Recognition of a GIY-YIG nuclease family protein by a nanobody

A surface that mixes oily side chains with charged ones poses a problem of compromise. A binder must cover the nonpolar groups without stripping water from polar ones that it cannot supply with a new partner. Here that surface, built from helices, a strand and loops, belongs to a GIY-YIG nuclease family protein from Rhizobium lentis.

Target sequence: MSGFVYMMSDKPRGVIYTGVTSDLQGRVWEHGNKIHKGFTEKYRAKNLVWFESHPNIVLAIQREKSLKRYLREWKIKLVEELNPIWMDLYERIDEIENVYRPHENTRQWSDYN

Starting nanobody sequence: QVQLVESGGGLVQAGGSLRLSCAASGSIFNFISMGWYRQAPGKQREVVATSIIGLFTAYADSVKGRFTISRDNDKNTVDLQMNNLKPEDTADYYCRAVQFSDFFYYESYWGQGTQVTVSS

Residues are numbered sequentially along each chain, not by an antibody scheme. All structures and binding outcomes are computational estimates, and none has been measured. Each variant is made from the baseline, the best design so far, and compared with it.

The first variant, I28S+A58F+Y105I, is predicted to bind worse than the starting design. In that design, binder I28 grazes target P102, A58 rests on target I85, and Y105 lies against target R63. Crowding at position 58 or loss of the ring at 105 could be responsible, but the variant has no reliable pose and the replacements cannot be separated.

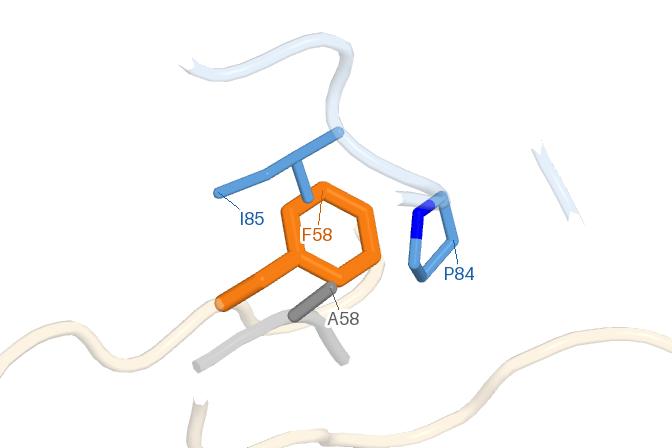
A58F beside target P84 and I85, with the old side chain gray, the new one orange and target residues blue. In every panel, a dashed line is a polar contact in that particular model; the text goes by what most predictions agree on, which may be fewer bonds.

Grafting F56V onto the baseline leaves its modelled grip about the same. This CDR2 phenylalanine lies against target M87 and R92. The valine cannot be placed with confidence, so the contacts do not explain why the ring can be spared. The baseline keeps F56.

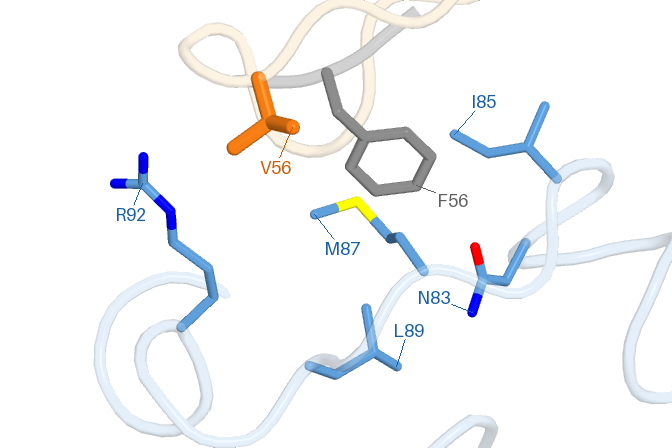
F56V near target M87, L89 and R92.

With I52S, the predicted interaction suffers. Binder I52, also in CDR2, leans on target N83. Serine is shorter and polar and plausibly covers less of the target, although its position is uncertain.

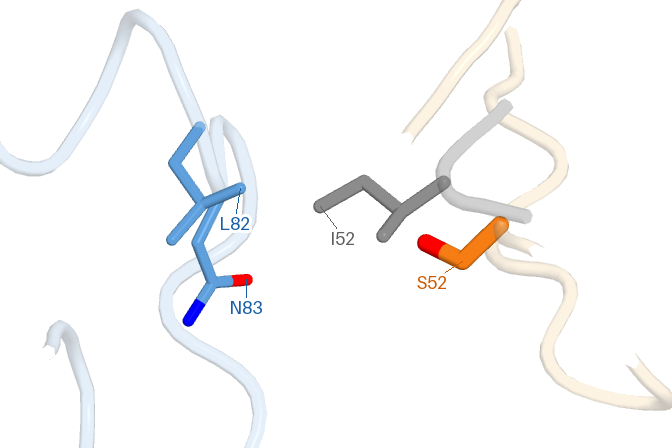
I52S beside target L82 and N83.

Taken alone, F104V may well bind less tightly than the baseline, according to the prediction. This CDR3 ring meets target P55 and Y112, and both proline and tyrosine make good partners for an aromatic face. Valine probably lacks the necessary breadth, but no dependable pose confirms this.

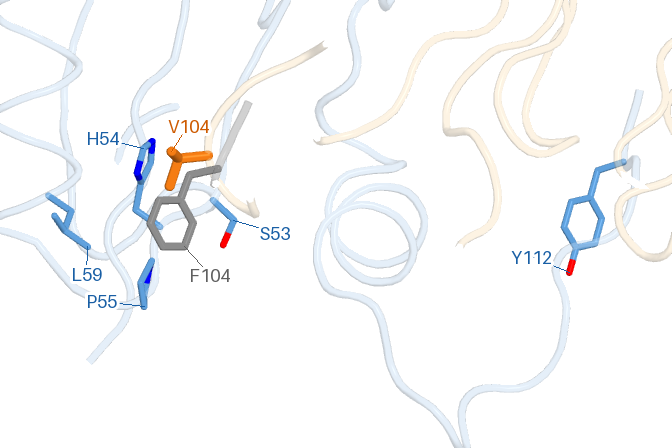
F104V near target H54, P55 and Y112.

Set against the baseline, A58D+F100R is judged about equivalent in computed binding and is not retained. Binder A58 contacts target I85, while F100 in CDR3 only brushes target S53. With the variant's geometry unresolved, it is unclear how the two new charges are accommodated.

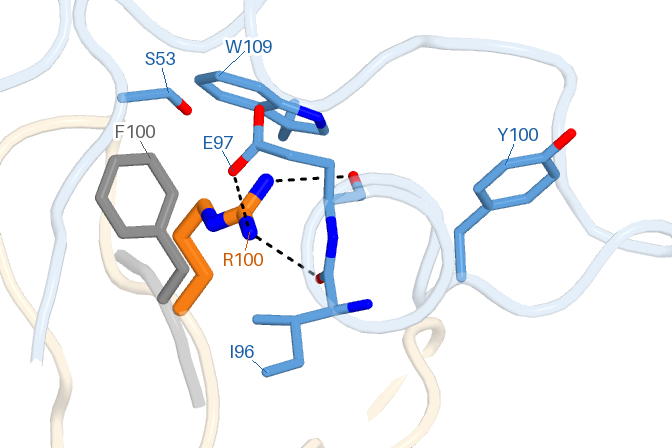
F100R near target S53, E97 and Y100.

Introducing I28F leaves the predicted grip essentially unchanged. Binder I28, in CDR1, scarcely reaches target P102, so a larger side chain may have little to act on. The ring is not reliably placed, and isoleucine stays.

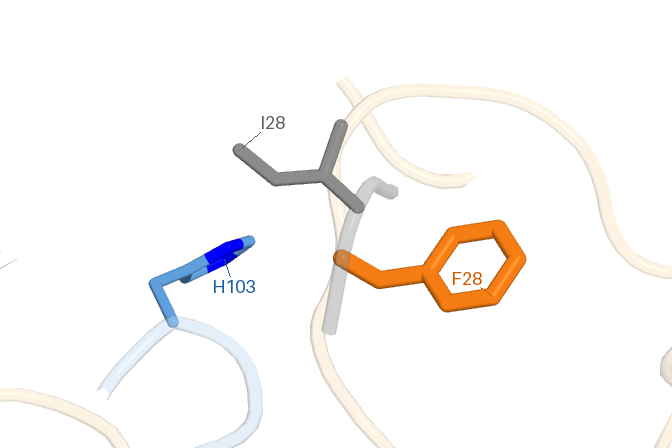
I28F laid onto the earlier design's pose, near target H103.

The modelled interaction of I28S+I32M+Y105Q with the target suffers. Besides the peripheral I28, it alters binder I32, which nestles against target L82, V99 and Y100, and Y105, the partner of target R63. No trustworthy pose emerges. Like the first variant, it carries I28S and loses Y105, so the methionine need not be the cause.

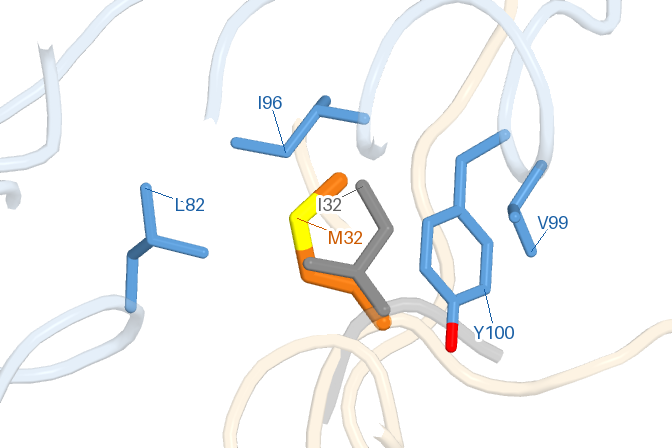
I32M among target L82, I96, V99 and Y100.

On its own, L55S is expected to bind more tightly, and it becomes the baseline. The CDR2 leucine lies against target R92 and E95, whereas serine only skims R92, and the binder's pose shifts. Withdrawing a greasy group from two charged residues may leave them better hydrated, or may let the rest of the nanobody settle differently.

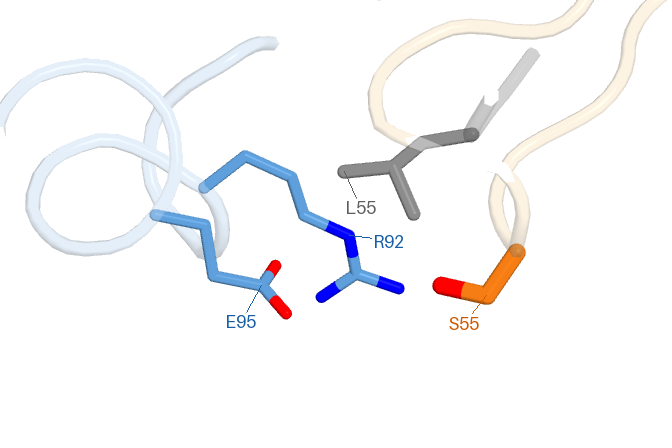
L55S beside target R92 and E95.

Compared with this new baseline, F104Y is judged better in predicted binding and is carried forward. Either ring rests on target H54 and P55, while elsewhere binder R96 loses its hydrogen bond to the backbone of target E81. The added hydroxyl may suit a partly exposed position, but the contacts do not account for the gain.

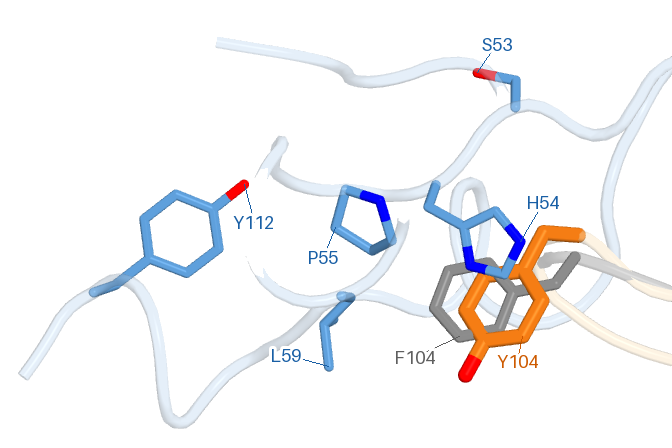
F104Y near target H54, P55 and Y112.

Grafting Y59F+F100I+F103E onto the baseline greatly improves its computed grip, and all three replacements are kept. Binder position 59 remains at the fringe of target I85. Binder F100 contacts target V99 and R101, whereas I100 contacts V99 and Y100. Binder F103 lies on target P55 and R101 and hydrogen bonds to R101 through its own backbone, but E103 merely brushes target H54.

Other contacts rearrange as well. Binder Y104 now meets target Y100 and forms a backbone hydrogen bond to it, I32 trades target V99 for L82, and Y105 leaves target E52. A closer fit of CDR3 around target Y100 may underlie the gain, although no single replacement can be credited.

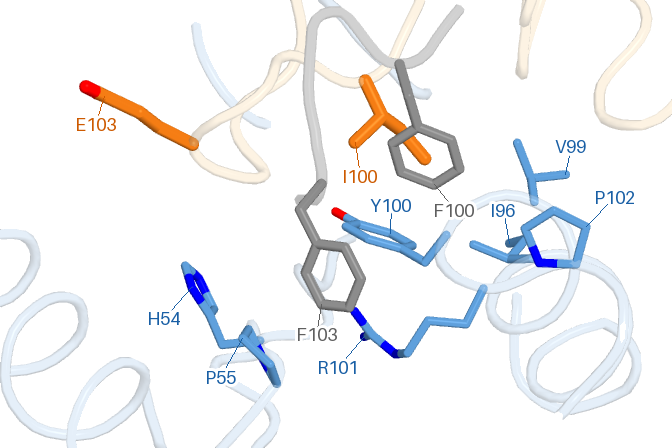
F100I and F103E near target H54, P55, V99, Y100 and R101.

With F56Y+Y106F+S108E, the predicted interaction suffers severely. In the baseline, binder F56 covers target M87 and R92. Binder Y106 sits among target W50, F51, E52, L82 and Y100, hydrogen bonding to Y100 and the F51 backbone, while binder S108 hydrogen bonds to target E81. Phenylalanine lacks the tyrosine hydroxyl, and glutamate would bring negative charge next to E81. Either could be costly, but there is no credible pose to distinguish them.

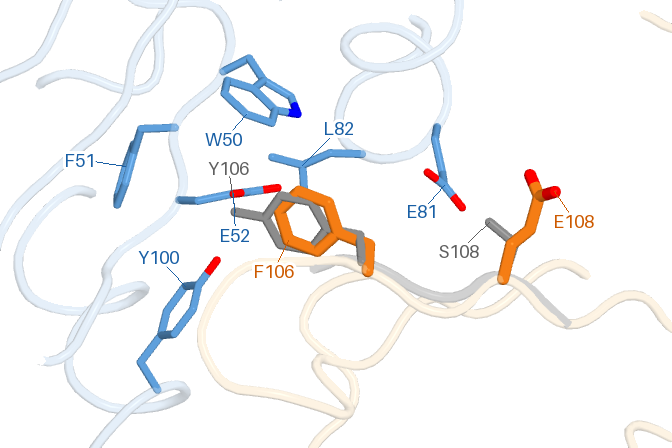
Y106F and S108E laid onto the earlier design's pose, near target F51, E81 and Y100.

As a pair, I52D+Y106V is expected to bind far less tightly than the baseline. Binder I52 now lies against target M87 and I96, poor neighbours for a carboxylate, and valine at 106 offers neither ring nor hydroxyl. Both explanations are inferences, since the variant cannot be placed reliably.

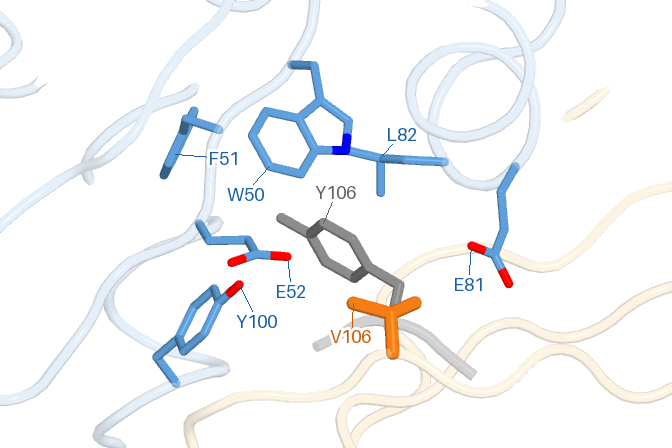
Y106V laid onto the earlier design's pose, near target W50, F51, L82 and Y100.

Y106H is judged far worse than the baseline in computed binding. This variant isolates binder position 106, though its pose is uncertain. Histidine is aromatic and can hydrogen bond, but it is shorter and more polar than tyrosine. It probably cannot both fill the site and reach the backbone of target F51.

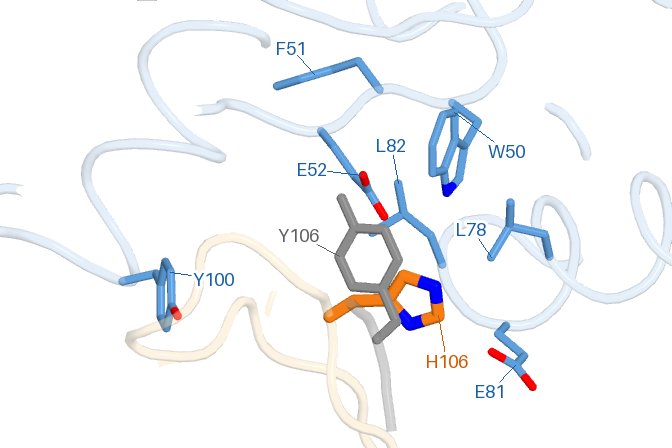
Y106H among target W50, F51, E52, L82 and Y100.

Introducing Y104K greatly loosens the modelled grip. The tyrosine's contacts with target H54, P55 and Y100 disappear, along with its backbone hydrogen bond, and lysine only grazes target E52. Binder T50 also loses contact with target I85. Together with the valine result, this suggests that position 104 needs a broad, flat ring.

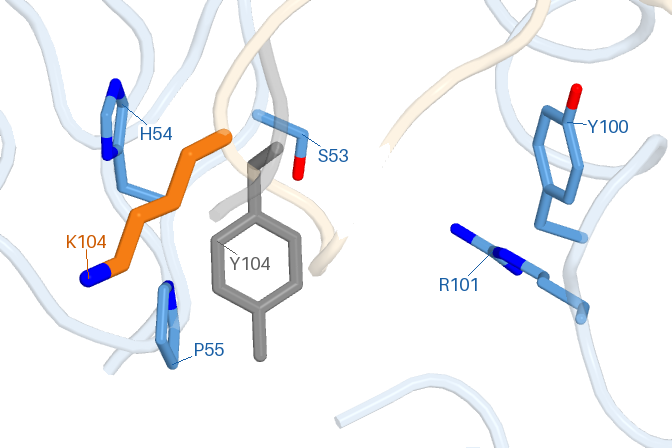
Y104K near target H54, P55, Y100 and R101.

The predicted interaction of N30S+S33Y+Y106A suffers heavily, and no secure pose results. In the baseline, CDR1 residues N30 and S33 make only glancing contact with target V99 and L82, respectively. Cutting binder Y106 back to alanine is the likeliest cause, given the histidine result, although the other replacements may contribute.

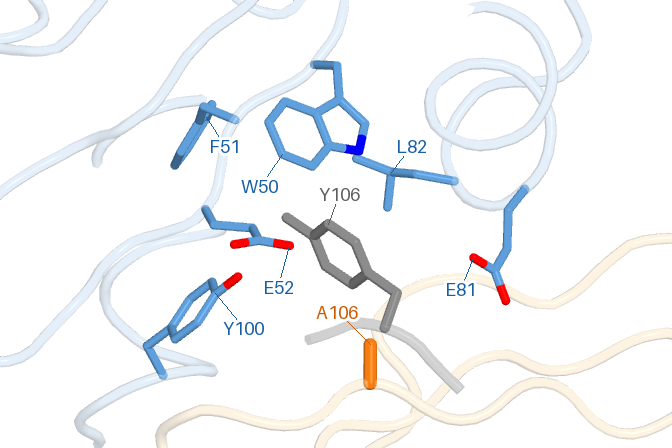
Y106A laid onto the earlier design's pose, near target W50, F51, L82 and Y100.

Taken alone, T50S is predicted to bind about as tightly as the baseline. Binder T50 touches target P84 and I85. Serine retains only P84, while binder Y105 gains contact with target H54. The threonine methyl appears to matter little overall, and the baseline stands.

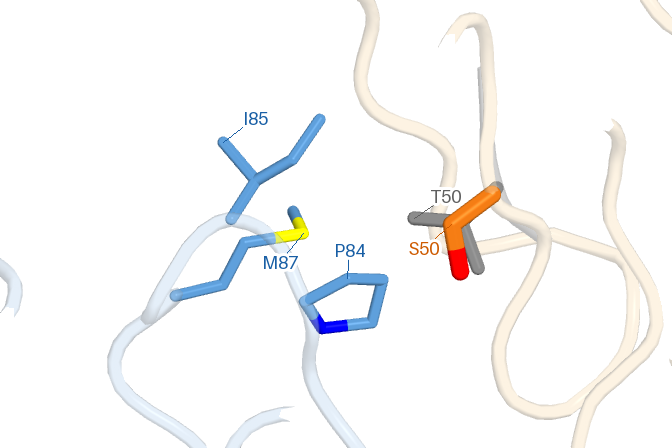
T50S near target P84, I85 and M87.

Set against the baseline, S33M+F56Y is judged better in predicted binding and is adopted. Where binder S33 hardly reaches target L82, methionine lies across the nonpolar L82 and P84. Binder Y56 keeps target M87 and R92, adds D88 and L89, and hydrogen bonds to the D88 backbone. These gains seem to outweigh the loss of binder T50's contact with target I85 and of binder S108's backbone hydrogen bond to target E81. Neither replacement is tested alone, so their shares are unknown.

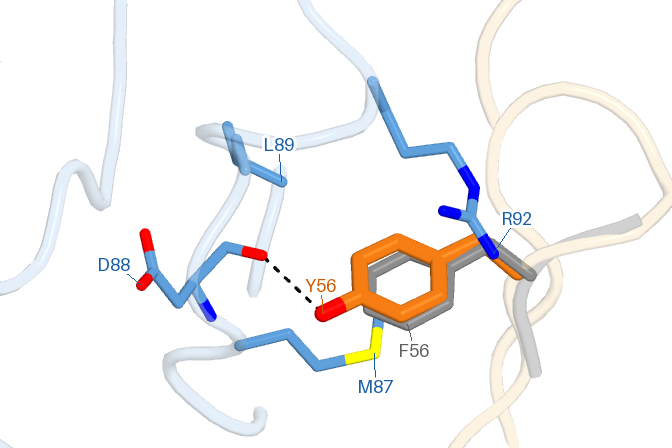
F56Y beside target M87, D88, L89 and R92.

The best design overall is thus S33M+L55S+F56Y+Y59F+F100I+F103E+F104Y. Its interface is modelled with confidence, and it is predicted to bind far better than the starting nanobody.

Final sequence: QVQLVESGGGLVQAGGSLRLSCAASGSIFNFIMMGWYRQAPGKQREVVATSIIGSYTAFADSVKGRFTISRDNDKNTVDLQMNNLKPEDTADYYCRAVQISDEYYYESYWGQGTQVTVSS

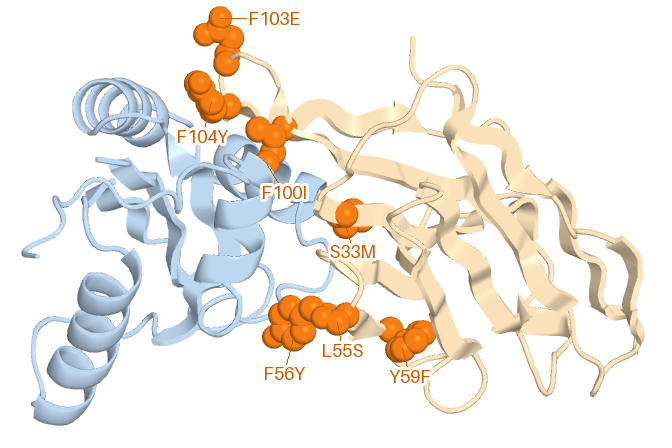
The final complex, with the target pale blue, the binder pale orange and side chains that differ from the start as orange spheres.

The predictions favor a binder anchored by two CDR3 tyrosines. Y106 supplies a ring to the site around target W50, L82 and Y100, with hydrogen bonds to Y100 and the F51 backbone. Y104 spreads over target H54, P55 and Y100. Around these anchors, the models favor aliphatic side chains at binder positions 32, 33, 52 and 100, which between them cover target L82, P84, M87, I96 and V99. A tyrosine at binder 56 reaches the backbone of target D88, and a serine at 108 hydrogen bonds to target E81. Apart from position 52, the evidence for these supporting choices comes from combined replacements.

Beside target R92 and E95, the predictions prefer a small polar residue to leucine at binder 55. They disfavor serine at binder 52, valine or lysine at 104, and every tested variant that gives up the tyrosine at 106.